Side-chain substitutions in a minibinder against a Planococcus histidine kinase

The starting design is an 88-residue helical minibinder that lays its first and fourth helices against a helix and an adjoining loop of its target, a histidine kinase from Planococcus. All structures and binding effects described here come from prediction, not from measurement.

Target sequence, possibly a single domain of the kinase: MDPQQEIKELQDLVAYYQDVIYNMSAPIIPSIVPNTILVPIAGYIFRDRFETIRTKVLDYADGHRDTEQVVFDFTGVTMQDVQSFDFNELALELTQLNSALKLMGLRGIYVGFNPRFVREIVHAGIHVDLEVYTTFRSALQTLLDEREAKLR

Starting binder sequence: SFEELRKAFQKTALEIFDELELEEDEDIQEEIALKLLKEFIEEVESSGASEEDIQTAKDILEYFRQRRKEGVDPEEALAEIYIKYFLN

Predicted starting complex, target first:
């Protein structure tokens, strides 16, 4: 067995799975609410995932200039899924994501946080300047109410 | 002021979260949370807070009671309150 051939085959396999992970990291779902996209976040939050999320959302919005709001749904994220971060790092990542969206004229909305994550934000005394709702339903109701007022 | 209400609730919420970590029985957790939320209301009432802030404190207790009736565990109900009333 040629060792260099085996290394090449393993590198190709790793690259394949890295591409699969990249494509699954930030699904973008055009919402039935106009001007709004849903980004469901589920599963393990690896160190570069927030950068991937930011990149994919901003690239999408650049190609779809009618995008005004982004709803990030964290319902599928457990405490085990974020164990690679301490809570200050998590809060910073969310704040940096939201800041990048605001600079590009996008309203970030965050839903589905695990209650233990909320507890840790409270415990650490971190001020988190994010638009947060308990559930997607609550966020949707707010967006629909705003749209109805705007149409009047 | 609302900022004083938020800081007072934050202090109460931390106390509740700490106590709930020590107790796994949800019924006992509920008793602890209700006691501390009632103490929070009394503190708000005695602080010269506005009637609006006092009503908000009372609404928080009722929210907790209702979510407990719906089967939401006490820690989750408390996190919902923090999000609903105080997190932006």
């Amino acid at each position: 067995m040629d060792p260099q051939q085996e290394i090449k085959e393993l590198q190709d396999l790793v690259a394949y799975y890295q591409d699969v992970i990249y494509n699954m990291s930030a699904p973008i779902i055009p919402s039935i609410v106009p001007n709004t996209i849903l980004v469901p976040i589920a599963g393990y939050i690896f160190r570069d995932r927030f950068e991937t999320i930011r990149t994919k959302v901003l690239d999408y919005a650049d190609g779809h200039r009618d995008t005004e709001q982004v709803v990030f749904d964290f319902t599928g994220v457990t405490m085990q899924d974020v164990q690679s971060f301490d809570f200050n790092e998590l809060a910073l990542e969310l704040t940096q994501l939201n800041s990048a969206l605001k600079l590009m004229g996008l309203r970030g909305i965050y839903v589905g946080f695990n209650p233990r994550f909320v507890r840790e934000i409270v415990h650490a005394g971190i001020h988190v300047d994010l638009e947060v709702y308990t559930t997607f339903r609550s966020a949707l109701q707010t967006l629909l109410d705003e749209r109805e007022a705007k149409l009047r | 002021s609302f900022e004083e209400l938020r800081k007072a609730f934050q202090k109460t919420a931390l106390e509740i979260f700490d106590e709930l970590e020590l107790e796994e029985d949800e019924d006992i957790q509920e008793e602890i949370a209700l006691k501390l939320l009632k103490e929070f209301i009394e503190e708000v009432e005695s602080s010269g807070a506005s009637e609006e802030d006092i009503q908000t404190a009372k609404d928080i207790l009722e929210y907790f009671r209702q979510r407990r009736k719906e089967g939401v565990d006490p820690e989750e109900a408390l996190a919902e309150i923090y999000i609903k009333y105080f997190l932006n």

On binder helix 1, Leu14 rests against target Val122 and His123, and Phe17 against target Arg119, which also forms salt bridges with binder Glu21 and Glu75. On helix 4, Glu76, Ala79 and Tyr82 together cover Pro115, Val118 and Val122 of the target helix. Binder Glu80, Ile83 and Leu87 meet the target loop from Val132 to Thr134, and the terminal Asn88 hydrogen-bonds to the backbone of target Leu130.

Each candidate is made by mutating the current lead, initially the starting design, and is compared with it. Mutations are carried forward only when the candidate ranks higher.

1. Ile83→Glu replaces a helix 4 residue that packs against target Val118, Val132 and Tyr133. Weaker binding to the target is computed for this mutation, and it is dropped. The candidate cannot be placed reliably on the target. A plausible cause is the cost of stripping water from a carboxylate to set it among largely nonpolar side chains.

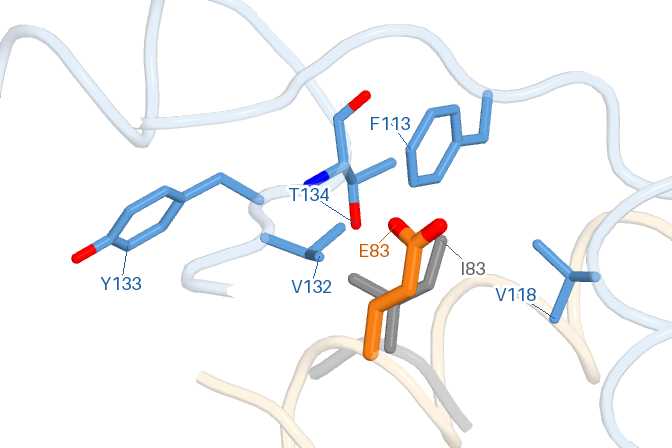
Ile83→Glu overlaid on the earlier design's pose, with the old side chain gray, the new one orange, and target Phe113, Val118, Val132, Tyr133 and Thr134 blue. In every panel, a dashed line is a polar contact in that particular model; only those that persist from model to model count as bonds in the text.

2. Leu22→Glu changes a helix 1 residue that has no stable contact with the target. With this mutation applied, binding is predicted to be maintained, and the current lead stays. The candidate's position on the target is uncertain, so the result only tentatively suggests that this site tolerates a charge.

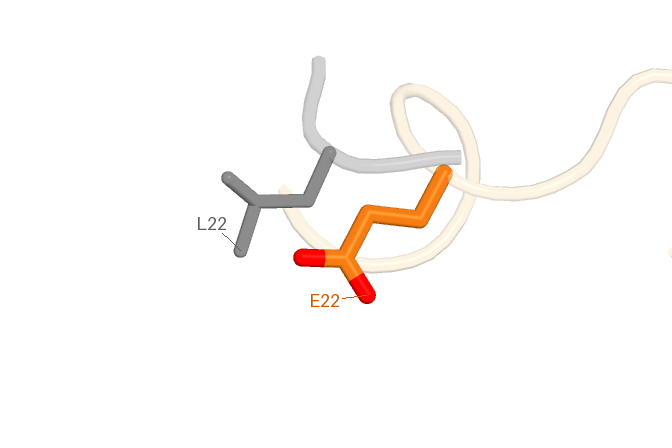
Leu22→Glu, with no target residue near enough to be drawn.

3. Phe17→Tyr + Glu80→Asn alters both binding helices, where Phe17 touches target Arg119 and Glu80 touches target Thr134. The binder bearing this pair performs like the current lead in the predictions, and neither mutation is kept. Tyr17 retains Arg119 and also reaches target Val122, while Asn80 still meets Thr134. Preservation of the original contacts may explain the similar result.

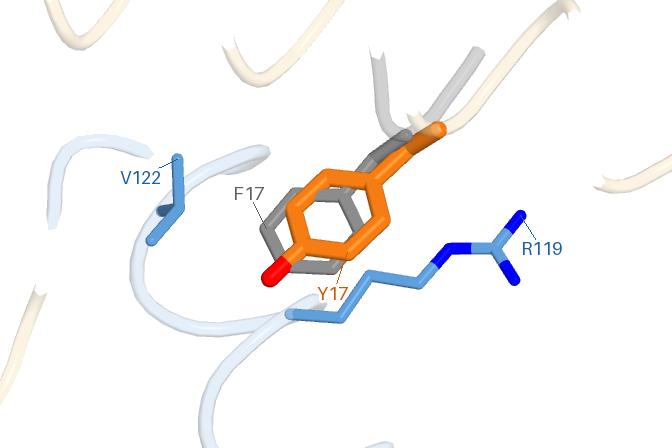
Phe17→Tyr beside target Arg119 and Val122.

4. Ile83→Gln puts a neutral amide where isoleucine meets target Val118, Val132 and Tyr133. The modelled association with the target seems to deteriorate, so Ile83 stays. No dependable binding geometry emerges. Since glutamine and glutamate both fall short, charge alone is unlikely to be responsible, and the loss of branched hydrocarbon packing is the simpler inference.

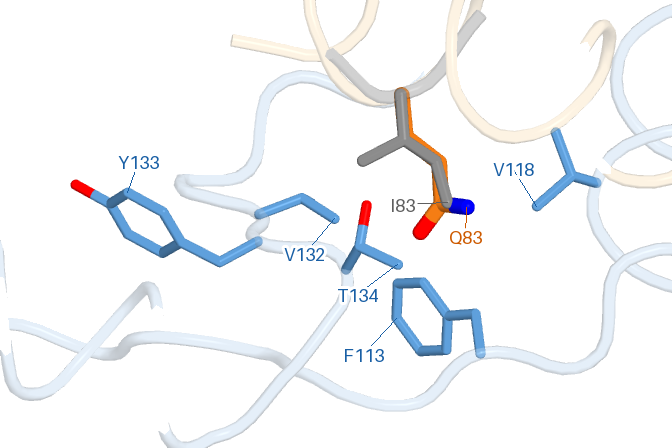
Ile83→Gln among target Phe113, Val118, Val132, Tyr133 and Thr134.

5. Leu78→Ile moves the branch point of a helix 4 side chain that makes no lasting target contact. Predicted affinity stays about where it was, and the mutation is not adopted. Ile78 likewise stays clear of the target, while binder Ala79 loses contact with target Pro115 and binder Tyr82 with target Val118. These shifts apparently cost little.

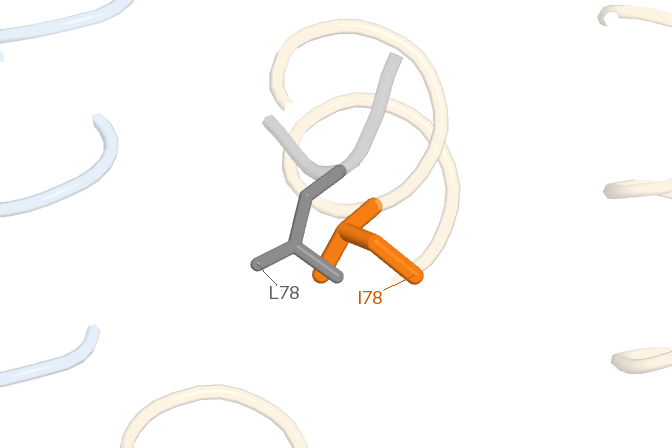
Leu78→Ile, with no target residue within drawing distance.

6. Gln10→Phe introduces an aromatic ring on helix 1, where glutamine only grazes target Val122 and Gly125. After this mutation, the binder is expected to bind more loosely, and the current lead is retained. The modelling does not settle on a bound arrangement. A rigid, bulky ring may fit poorly at the end of the target helix, although no contacts confirm this.

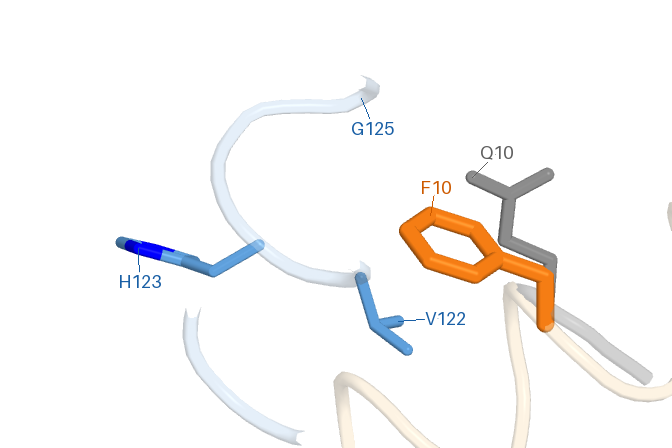
Gln10→Phe overlaid on the earlier design's pose, near target Val122, His123 and Gly125.

7. Phe17→Leu exchanges the ring lying against target Arg119 for a smaller aliphatic group. The computed result is weaker binding, so Phe17 remains. The candidate has no well-defined placement, which leaves the cause open. Aromatic rings often stack favorably on arginine, but the result suggests only that being hydrophobic is not sufficient at this position.

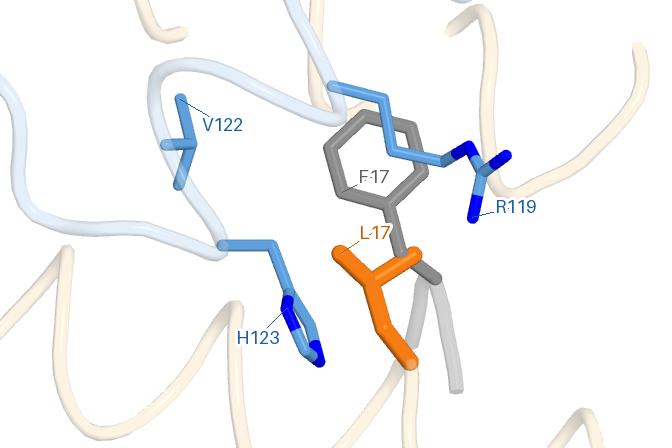
Phe17→Leu with target Arg119, Val122 and His123.

8. Glu75→Ala + Tyr82→Ile changes two helix 4 residues, the first salt-bridged to target Arg119 and the second resting on target Val118 and Val122. With both applied, predicted binding is reduced, and the pair is discarded. No trustworthy complex is obtained. Loss of the charge pair, loss of the broad ring over the valines, or both could account for the decline.

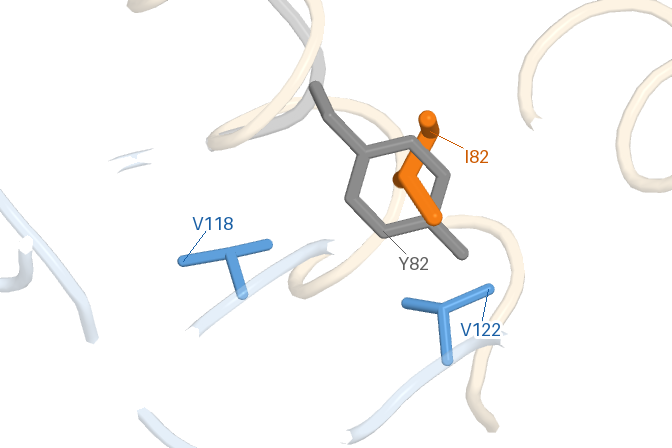
Tyr82→Ile with target Val118 and Val122.

9. Phe17→Glu places an acid where the ring contacts target Arg119. The binder bearing it is predicted to perform about as well as the current lead, which is kept. Glutamate could pair with the arginine and so offset the missing ring, an option leucine lacks. The candidate's orientation is too uncertain to show such a pairing.

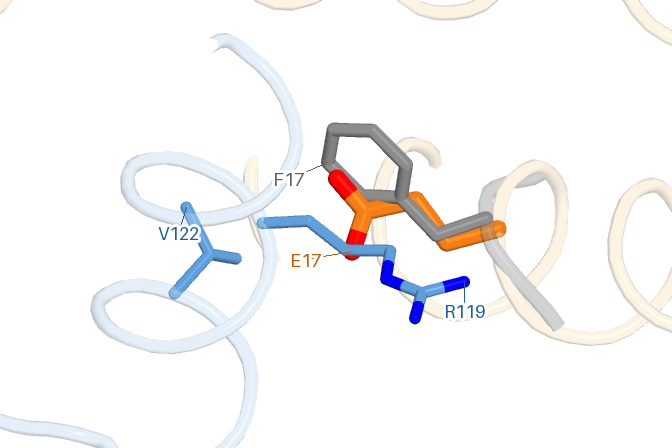
Phe17→Glu overlaid on the earlier design's pose, beside target Arg119 and Val122.

10. Gln10→Ile + Leu87→Ala alters a residue that brushes target Val122 and Gly125 and another, late in helix 4, that leans on target Val132. The association appears to worsen in the prediction, and neither mutation is retained. The bound position is unresolved. Alanine may be too short to reach Val132, or isoleucine may suit position 10 poorly; the effects cannot be separated.

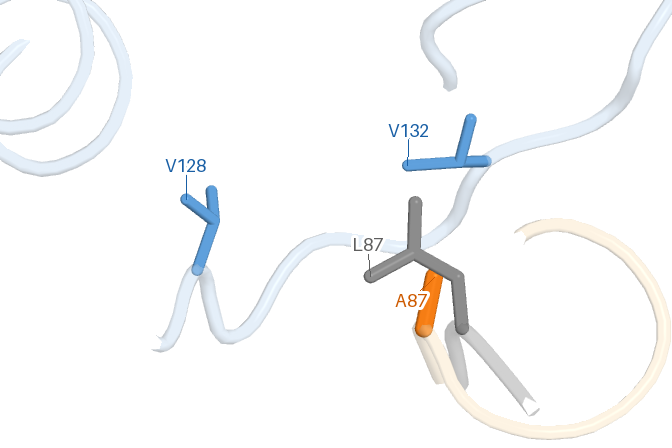
Leu87→Ala with target Val128 and Val132.

11. Glu75→Asp shortens the acid that forms a salt bridge with target Arg119. Affinity is expected to stay put, and the current lead is unchanged. Asp75 gives up the bridge and only skims target Pro115, while binder Ile83 gains contact with target Thr134. The bridge may contribute little, as is common for charge pairs exposed to water, or the added packing may compensate.

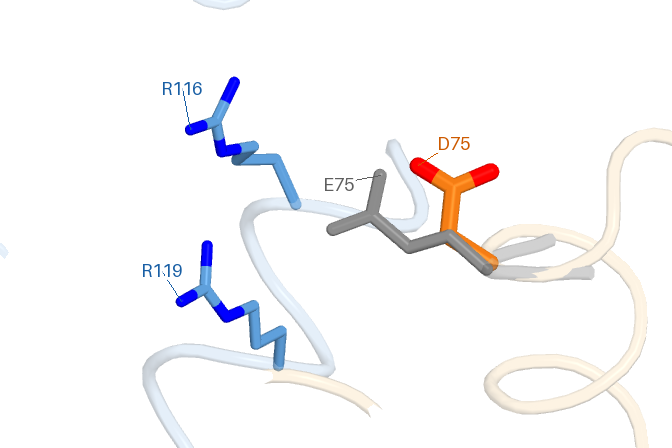
Glu75→Asp with target Arg116 and Arg119.

12. Leu87→Ile swaps the residue resting on target Val132 for its β-branched isomer. After this mutation, the binder is predicted to bind more tightly, and the candidate becomes the current lead. Ile87 touches the same valine, so its contacts alone do not explain the gain. Its shape may fit this nonpolar part of the target loop more closely.

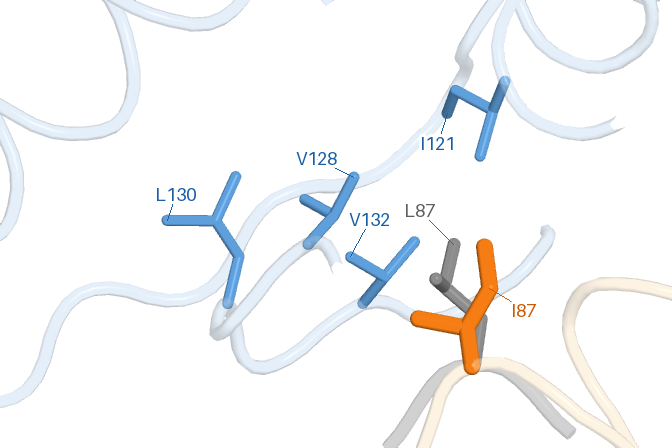
Leu87→Ile among target Ile121, Val128, Leu130 and Val132.

13. Gln10→Trp + Ile83→Lys changes both binding helices. In the current lead, Gln10 hydrogen-bonds to the backbone of target Val122, and Ile83 lies against target Val118, Val132 and Tyr133. Far weaker binding is computed for the pair, which is dropped. No credible docking results. Earlier candidates make both a large ring at 10 and a charge at 83 suspect, but neither can be singled out.

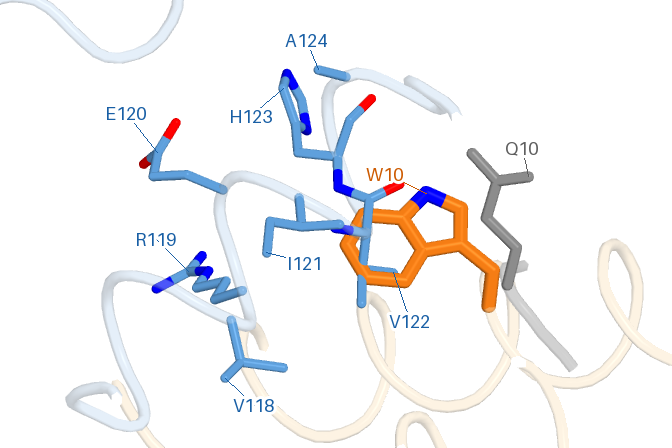
Gln10→Trp overlaid on the earlier design's pose, with target residues Val118 through Ala124.

14. Gln10→Val substitutes a small nonpolar side chain for the amide bonded to the backbone of target Val122. With it applied, modelled binding is reduced, and the current lead stands. Val10 packs against Val122 without the hydrogen bond. This site may prefer a long, flexible, polar side chain, and valine's low helix propensity could add to the cost.

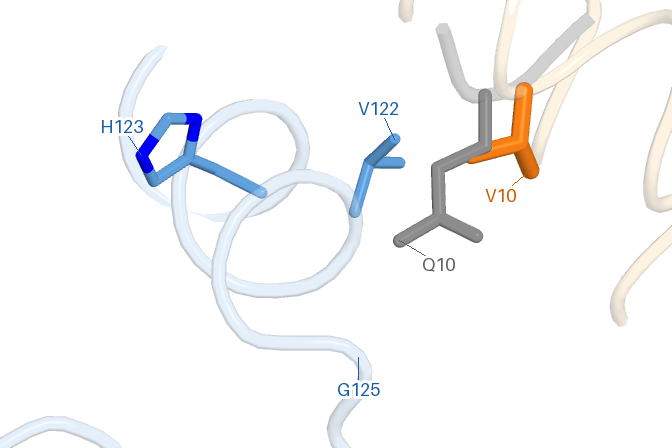
Gln10→Val near target Val122, His123 and Gly125.

15. Gln10→Glu + Asp73→Thr replaces the same hydrogen-bonding glutamine, together with a binder loop residue that has no persistent target contact. The binder bearing both is predicted to outperform the current lead and takes its place, with Ile87 retained. Glu10 rests on target Val122 without the backbone hydrogen bond, which therefore seems dispensable, and Thr73 gains no stable contact. The contacts do not account for the improvement, and neither mutation can be credited alone.

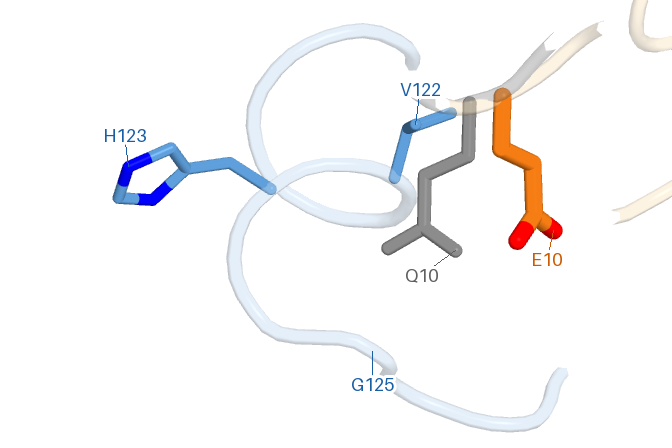
Gln10→Glu near target Val122, His123 and Gly125.

16. Ile83→Ala trims a side chain that now touches target Val118, Val132, Tyr133 and Thr134. The modelled association seems to deteriorate sharply, and Ile83 is kept. The candidate finds no reliable seat on the target. Because alanine adds neither charge nor polarity, the likely cause is the missing nonpolar bulk, consistent with the other substitutions at this position.

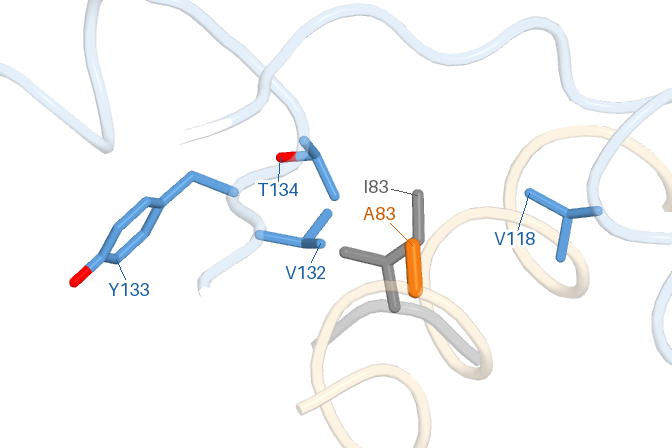
Ile83→Ala with target Val118, Val132, Tyr133 and Thr134.

17. Ser46→Glu + Tyr82→Asp introduces acids at a helix 2 position with no regular target contact and in place of the ring covering target Val118 and Val122. Predicted affinity decreases greatly, and both mutations are discarded. The complex is poorly defined. A short carboxylate facing the valines is the more obvious liability, although a contribution from Glu46 cannot be excluded.

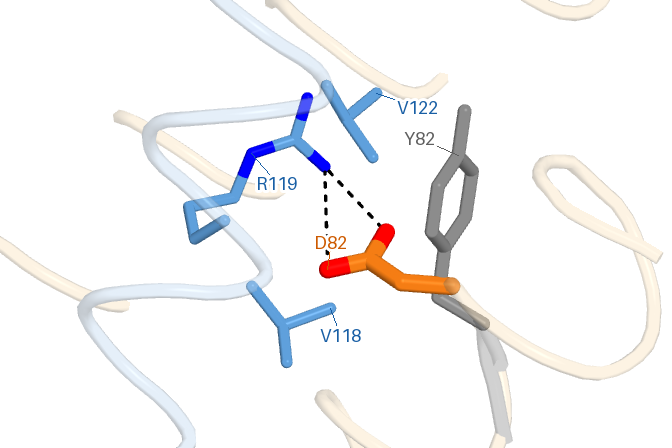
Tyr82→Asp with target Val118, Arg119 and Val122.

18. Tyr82→Glu, made alone, puts a longer acid where tyrosine lies across target Val118 and Val122. After this mutation, the binder is expected to bind far more loosely, so Tyr82 stays. Again no firm placement is found. A change at 82 thus suffices for a large predicted loss, probably because a charged group cannot replace the ring's broad nonpolar surface.

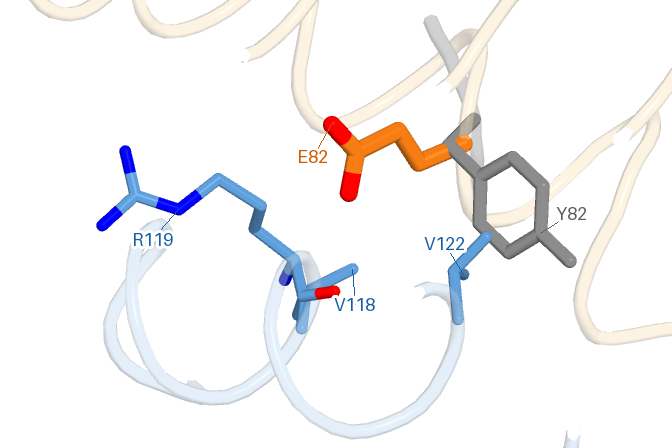
Tyr82→Glu with target Val118, Arg119 and Val122.

19. Ala13→Phe enlarges a helix 1 residue that has no consistent contact with the target. Much tighter binding is computed for this mutation, and the candidate becomes the current lead. Phe13 packs against target Val118, Arg119 and Val122. Binder Phe17 gains contact with target Pro115 as binder Glu75 loses it, and binder Ile83 no longer touches Val118. The new ring probably fills space over the target helix that alanine leaves empty.

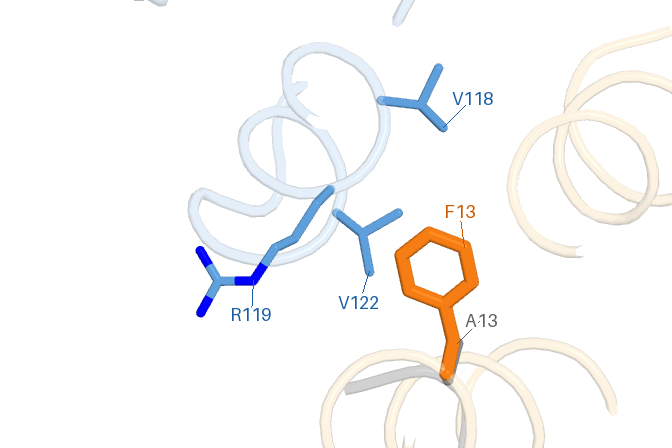
Ala13→Phe with target Val118, Arg119 and Val122.

Candidate 19 is the best design overall and is predicted to bind far better than the starting design. It carries Gln10→Glu + Ala13→Phe + Asp73→Thr + Leu87→Ile, and its interface is modelled with confidence.

Final binder sequence: SFEELRKAFEKTFLEIFDELELEEDEDIQEEIALKLLKEFIEEVESSGASEEDIQTAKDILEYFRQRRKEGVTPEEALAEIYIKYFIN

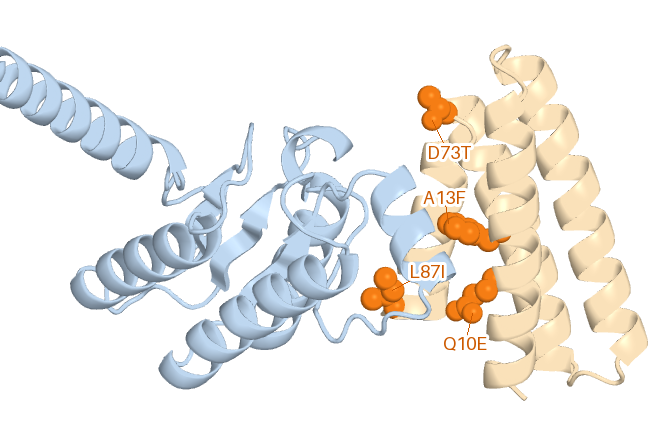
The final complex, with the target pale blue, the binder pale orange, and side chains that differ from the starting design as orange spheres.

Against this target, the predictions favor broad nonpolar coverage of the helix face formed by Pro115, Val118 and Val122. Aromatic residues at binder positions 13 and 82 appear central to that coverage, flanked by Leu14, Phe17 and Ala79. Along the target loop from Val132 to Thr134, they favor branched hydrocarbon: isoleucine ranks above every alternative tried at binder position 83, and above leucine at 87.

The preferences around this core are less firm. At binder position 10, they point to glutamine or glutamate, the latter tested only alongside Thr73. Position 17 accepts phenylalanine, tyrosine (tested with Asn80) and, less certainly, glutamate. In the final model, binder Asp18 and Glu75 pair with target Arg119 and Arg116 respectively, and binder Asn88 hydrogen-bonds to the backbone of target Val132. These partners differ from those at the start, which suggests that the polar contacts are adaptable. The predictions disfavor charged, polar or very small residues at binder position 83, acids at 82, leucine at 17, and aromatic or β-branched nonpolar side chains at 10.